Side-chain replacements in a minibinder modelled against RecX

Target, regulatory protein RecX from Synergistota: MWKRRDRDLPAGEKTAGSADLERYLLNLLSRGILPAAKVREKLAARGASPEEADGLILRFEEGGFIDDRAYAVLFADSRPDWGPIRLRDELRRRGVSSSFIREALEDIDEEARAKALAEELASRGLEAEKIIGRLLRRGFSFSVCRKVTERACEGEG

Starting minibinder, 76 residues: GKAYLKLRYAITNLGSGVPMMRDLGDPEAYEEFKQRFISNGEDLIAEMEAIRDKLSEEEKQLLEDLKKEVEKVRKQ

Here is the predicted structure of the unmutated complex.
């Protein structure tokens, strides 16, 4: 019976395991942007060493698949009915750095976002206390919730 | 600001990421990825054109670069 050893794997070339991890990431990230912390978690779950994960993350950052600065902006944009409190908490939970979070949220008009949601809820007939509760759960500050709800309920008619 | 980051992300995906997917990914995933990134680029172009008068000169240049990248990838 013939037996082969590692002599068939040239030194310095990508192994089948390395190519498998690259294909995995390509498929994963082709569906949408993920923060680097999530990608590292998924690579570790598939058996990547820290060194393998670091190298793959760097390469995929160079390819534009991983970009935490862009991720924070796109995340906030895709949730126009969330306030800064909830956006910050969730981005932090997803492992985005504080500086990228601050940069992404810097120009968000909290009042405009809250006003749009308050007007929608008021048009559906919700009373002021219910509107304020909904806005608070979406991560808007209490002062903004109160202000935009008062205006939305005055504008009913 | 945010326009700069969105434009740079889209340009990088089309200019570097699509070729990387072509070279390393399977053919089925590549075509799906390519079409999605083209669509994302087109949506961003429309968004940025709607606020073109608010863009910096650098952002306006990036917007034109994005248009070129979309067309380049579409022809591949």
């Amino acid at each position: 019976m013939w037996k082969r050893r590692d002599r068939d794997l040239p030194a310095g070339e990508k192994t089948a395991g390395s190519a498998d991890l690259e294909r995995y990431l390509l498929n994963l990230l082709s569906r949408g942007i993920l923060p680097a912390a999530k990608v590292r978690e998924k690579l570790a779950a598939r058996g990547a060493s820290p060194e393998e994960a670091d190298g793959l993350i760097l390469r995929f950052e160079e390819g534009g698949f991983i970009d935490d600065r862009a991720y924070a902006v796109l995340f906030a944009d895709s949730r126009p009915d969330w306030g800064p409190i909830r956006l910050r908490d969730e981005l932090r939970r997803r492992g985005v750095s504080s500086s990228f979070i601050r940069e992404a949220l810097e120009d968000i008009d909290e009042e405009a976002r809250a006003k749009a949601l308050a007007e929608e809820l008021a048009s559906r007939g919700l009373e002021a206390e219910k509107i304020i509760g909904r806005l608070l759960r979406r991560g808007f500050s209490f002062s903004v919730c109160r202000k935009v709800t008062e205006r939305a309920c005055e504008g009913e008619g | 600001g945010k326009a700069y980051l969105k434009l740079r992300y889209a340009i990088t995906n089309l200019g570097s990421g699509v070729p990387m997917m072509r070279d390393l990914g399977d053919p089925e995933a590549y075509e799906e990825f390519k079409q999605r990134f083209i669509s994302n680029g087109e949506d961003l172009i429309a968004e940025m054109e709607a606020i073109r008068d608010k863009l910096s000169e650098e952002e306006k240049q990036l917007l034109e670069d994005l248009k070129k990248e979309v067309e380049k990838v579409r022809k591949q």

The site on RecX comprised a helical stretch bearing L26 and S30, loop residues I33, G64 and F65, and further helical residues including F60, G63 and V73. In the starting design, binder helix 1 placed L5 against target V73, Y9 against I33, T12 against G64, S16 against G63, M20 against F60 and F65, and M21 against L26. From helix 2, binder F33 rested on target S30.

All structures and effects described here were computed, with each outcome judged from a predicted interface and none measured in an experiment. Each round modified the current lead, the best design up to that point.

In round 1, F33Y left predicted affinity about the same. Either ring at this helix 2 position lay against target S30, and the added hydroxyl found no hydrogen-bond partner on RecX. The starting design remained the current lead.

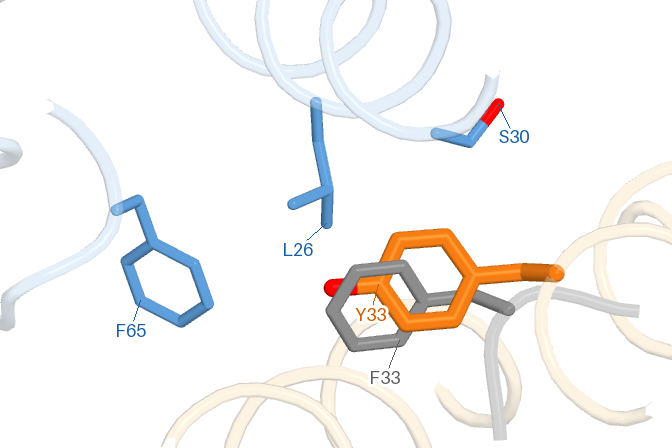
Binder F33Y, with the old side chain in gray, the new one in orange and target L26, S30 and F65 in blue. Throughout, dashed lines are the polar contacts of just the one model drawn; the description keeps to bonds found in a majority of the models.

Round 2 combined S16K with F33Y, and predicted affinity increased greatly. Where serine had only touched target G63, K16 on helix 1 hydrogen-bonded to the G63 backbone and packed against F65, a pairing that suits lysine's terminal amine and long aliphatic stem. Binder Y33 reached target L26 as well as S30, and binder T12 gained contact with F65. Because F33Y alone had been neutral, S16K probably drove the gain, although it may have needed the tyrosine. Both replacements were carried forward.

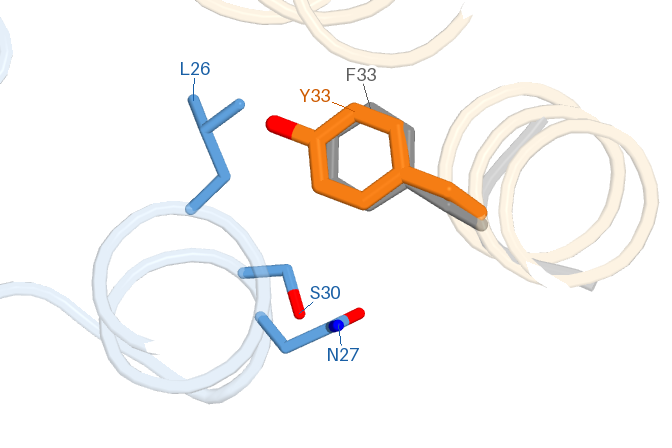
Binder F33Y near target L26, N27 and S30, with the old binder superimposed on the new pose.

Round 3 tested K6W, which was expected neither to help nor to hurt. The lysine on helix 1 had only grazed target L74 and D77, whereas tryptophan settled against L74. This added nonpolar contact brought no evident benefit, and K6 was retained.

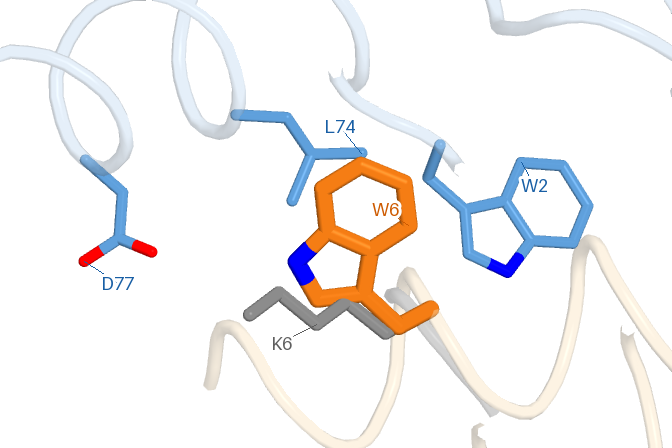
Binder K6W with target W2, L74 and D77.

In round 4, G17W and R36N together sharply decreased predicted affinity. Binder G17 on helix 1 had made only glancing contact with target L26 and F65; tryptophan pressed against both and against L29, and the pose shifted. On helix 2, asparagine lost the hydrogen bonds that R36 had made to target N27 and S30. Binder Y9 also lost its bond to the L29 backbone. Either replacement could have been responsible, and neither was kept.

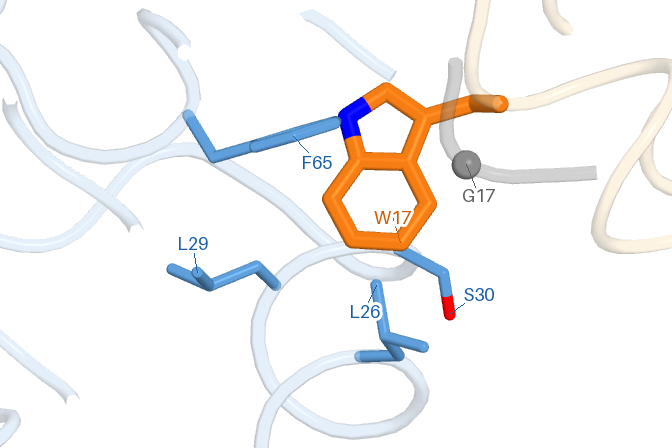
Binder G17W with target L26, L29, S30 and F65.

Round 5 paired Y9E with M21S and produced a large decrease in predicted affinity. In the current lead, binder Y9 hydrogen-bonded to the backbone of target L29 and lay against I33 and F65, while binder M21 covered target R23 and L26. The variant could not be placed reliably, so its contacts were unknown. Putting a charge and a small polar group on these largely nonpolar patches plausibly weakened the packing of helix 1, and the pair was dropped.

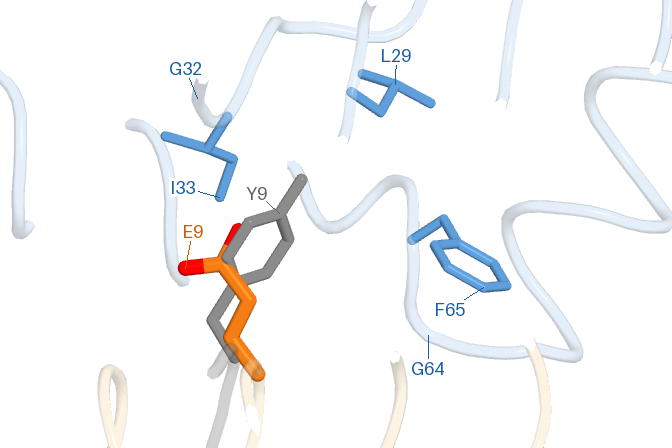
Binder Y9E with target L29, G32, I33, G64 and F65.

The replacements of round 6, M21Y and R36S, were expected to hurt. Binder Y21 kept contact with target L26 and hydrogen-bonded to N27, but gave up methionine's packing against R23. The short S36 made no stable contact, forfeiting arginine's bonds to target N27 and S30. The binder also shifted, and its Y9 lost the bond to the L29 backbone. The two effects could not be separated, and the current lead stood.

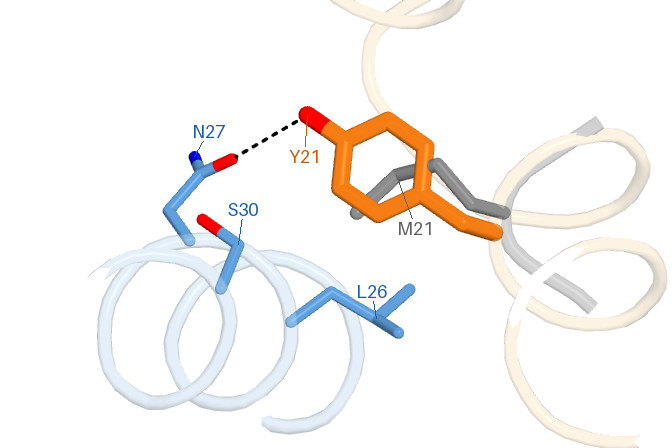
Binder M21Y near target L26, N27 and S30, with the old binder superimposed on the new pose.

Round 7 examined G17W alone, and predicted affinity decreased steeply. The indole contacted target L26, S30 and F65, where glycine had hardly engaged the surface, but binder L5 lost its packing against target A70 and L74. A bulky group here probably prevented helix 1 from seating properly along its length. The replacement, which was discarded, was thus enough to cause a large loss without R36N.

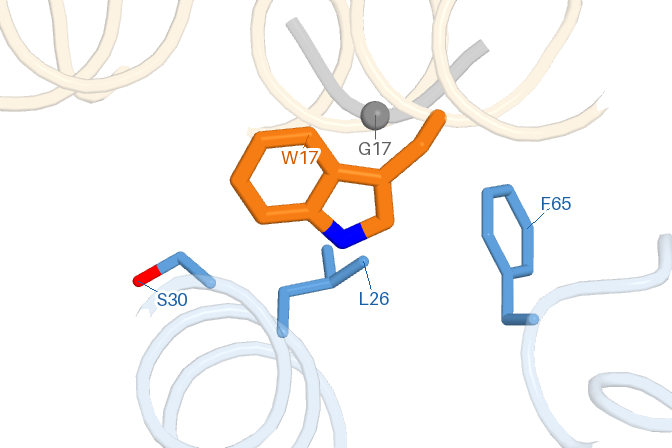
Binder G17W with target L26, S30 and F65.

In round 8, L5Y increased predicted affinity. Near the start of helix 1, tyrosine preserved leucine's contacts with target A70, V73 and L74 and extended them to R69. The broader ring appeared to cover this helical face more fully, outweighing the loss of the hydrogen bond between binder R36 and target N27. Y5 became part of the current lead.

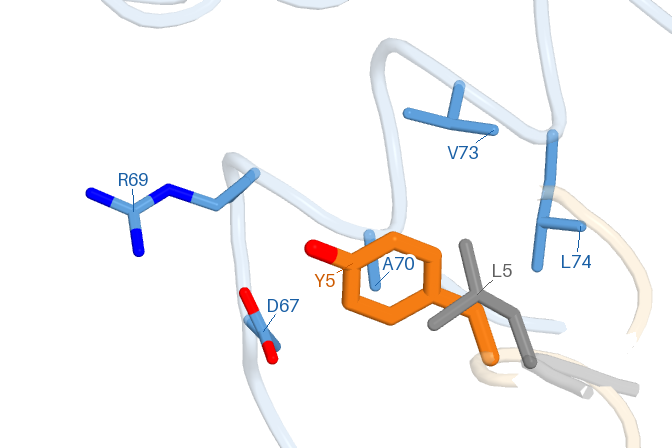
Binder L5Y with target D67, R69, A70, V73 and L74.

Round 9 introduced K16Y, which was expected to hurt considerably. Tyrosine still lay against target F65 but lost both the packing and the backbone hydrogen bond that lysine had made with G63. A rigid ring may have fitted poorly where the target helix gave way to a loop. K16 was retained.

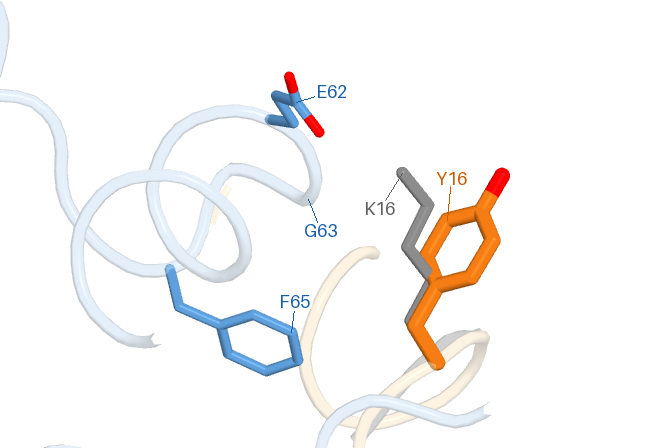
Binder K16Y with target E62, G63 and F65.

With K2I in round 10, predicted affinity was essentially unchanged. Binder K2 had formed a salt bridge with target D77; isoleucine stayed against D77 and added contact with V73. Nonpolar packing may have offset the lost charge pair, and the replacement was not adopted.

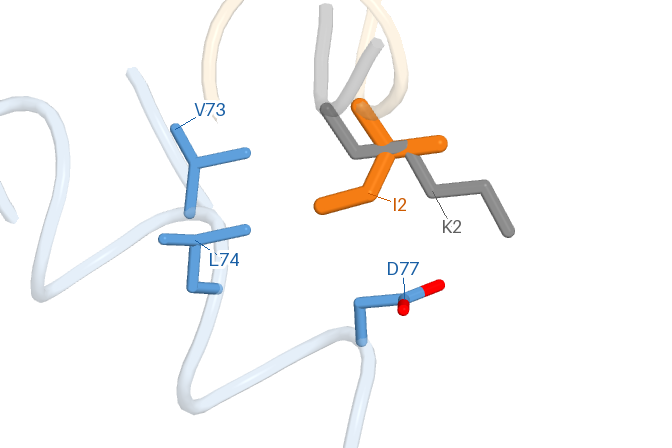
Binder K2I with target V73, L74 and D77.

Round 11 combined K16Y with R74K, and predicted affinity decreased. Binder Y16 again kept target F65 and lost G63, while binder position 74, on helix 3, had no lasting contact with RecX in either form. A salt bridge appeared between binder D26 and target R23. Given round 9, the tyrosine was the likelier cause of the loss, and neither replacement was kept.

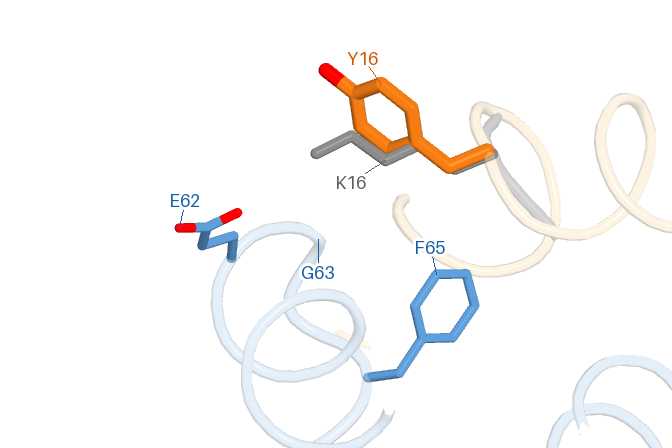
Binder K16Y beside target E62, G63 and F65.

In round 12, Y9F with Y33I lowered predicted affinity. Lacking the hydroxyl, binder F9 lost the bond to the target L29 backbone, although it stayed against I33 and F65 and reached D67. Binder I33 held target L26 but no longer touched S30. The pose shifted, moving the hydrogen bond of binder K16 from the G63 backbone to that of E62. Neither replacement could be blamed individually, and both were set aside.

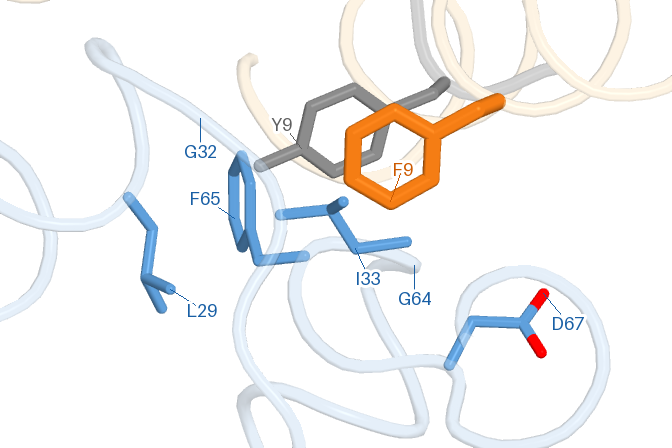
Binder Y9F with target L29, G32, I33, G64, F65 and D67.

Round 13 tested F37V, which was expected to help. Phenylalanine on helix 2 had rested on target S30, whereas valine scarcely reached it. The gains lay elsewhere: binder Y9 added packing against target G32 and a hydrogen bond to the F65 backbone, and binder R36 recovered its bond to N27. The smaller side chain may have let its neighbours settle more closely. V37 was carried forward.

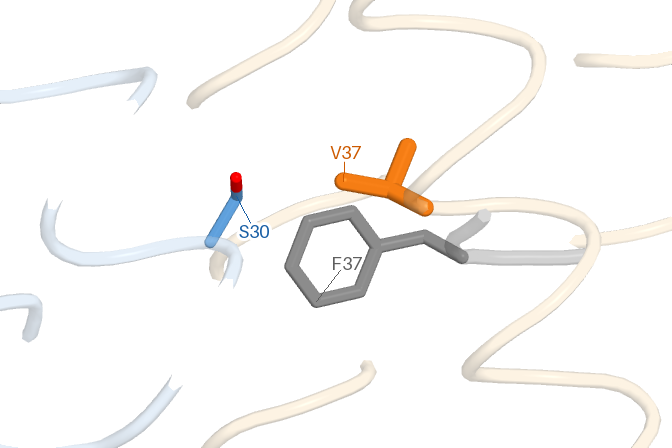
Binder F37V with target S30.

In round 14, K16A made little difference to predicted affinity. Alanine kept contact with target F65 but lost lysine's packing and hydrogen bond at G63. That bond was therefore apparently dispensable in this background, suggesting that the tyrosine penalty had come from bulk or shape. The contact shared by lysine and alanine, and missing with the original serine, was with F65. The current lead kept K16.

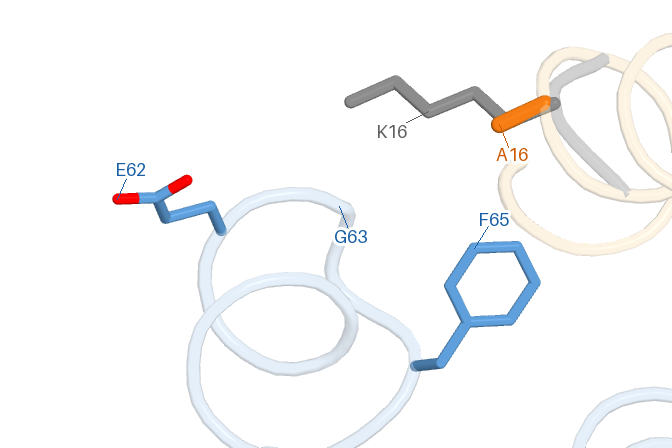
Binder K16A with target E62, G63 and F65.

Round 15 paired Y9L with N40R, and predicted affinity stayed level. Binder L9 touched only target I33, giving up tyrosine's backbone hydrogen bonds and its packing against G32 and F65. On helix 2, R40 preserved asparagine's bond to the target S30 backbone and added packing and a backbone bond at R31. Binder R8 also gained a bond to the G64 backbone. Gains and losses may have cancelled, and the pair was not adopted.

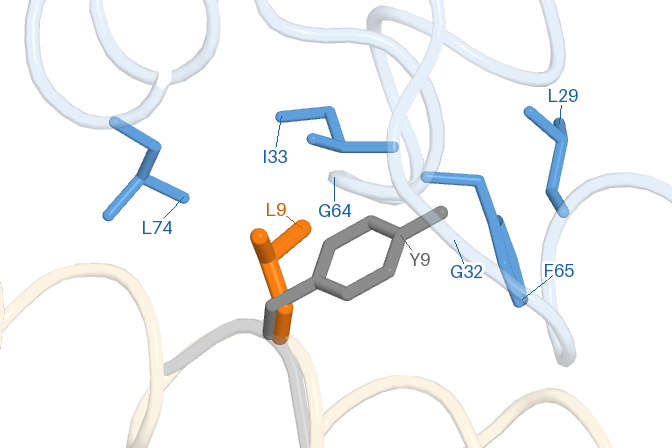
Binder Y9L with target L29, G32, I33, G64, F65 and L74.

In round 16, Y33H had no appreciable effect on predicted affinity. Histidine remained against target L26 and exchanged contact with S30 for a hydrogen bond to N27. Binder Y5 and R36 lost packing against target R69 and S30, respectively. The new polar bond perhaps balanced these losses, and Y33 was retained.

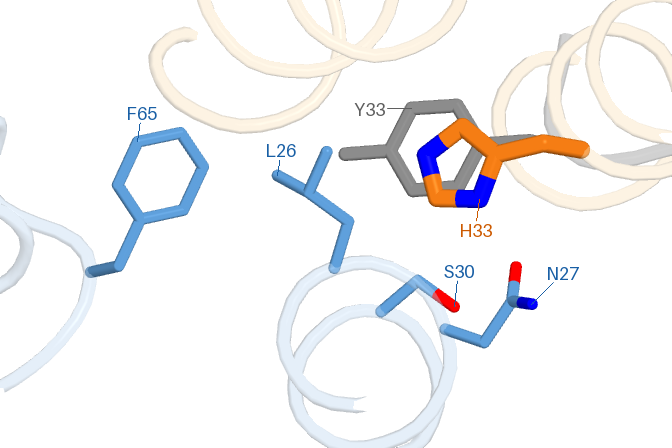
Binder Y33H with target L26, N27, S30 and F65.

The best design overall was that of round 13, which carried L5Y, S16K, F33Y and F37V. Its interface was modelled with confidence, and its predicted affinity was far above that of the start.

Final minibinder: GKAYYKLRYAITNLGKGVPMMRDLGDPEAYEEYKQRVISNGEDLIAEMEAIRDKLSEEEKQLLEDLKKEVEKVRKQ

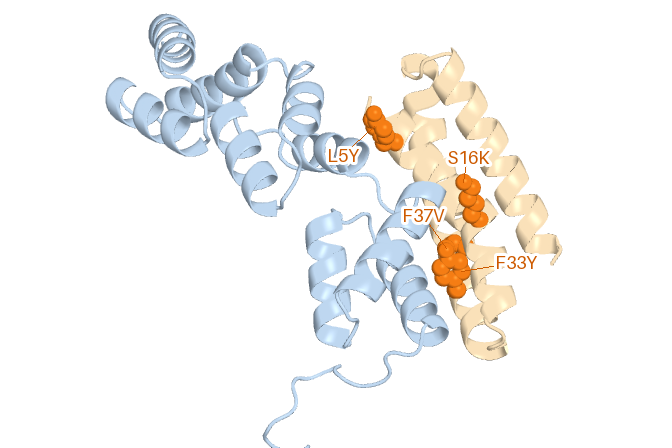
The whole final complex, with RecX in pale blue, the binder in pale orange and the side chains changed by L5Y, S16K, F33Y and F37V as orange spheres.

Taken together, the predictions favored an interface carried mainly by binder helix 1. They preferred tyrosine to leucine at position 5, across target R69, A70, V73 and L74, and lysine or alanine at position 16, against F65. Binder Y9 combined ring packing with hydrogen bonds to the target backbone, although leucine was tolerated alongside N40R. Binder M20 and M21 supplied nonpolar cover around target L26. On helix 2, the predictions accepted a ring at position 33 and preferred valine to phenylalanine at 37, with R36 offering a long hydrogen-bond donor to target N27 and S30.

Greater hydrophobicity at binder positions 2 and 6 brought no predicted gain. The clearest features to avoid were tryptophan in place of G17 and tyrosine at position 16, both bulky rings close to target F65. The predictions also disfavored variants with glutamate at binder position 9, serine or tyrosine at 21, short polar residues at 36, or F9 together with I33, although these were tested only as paired replacements.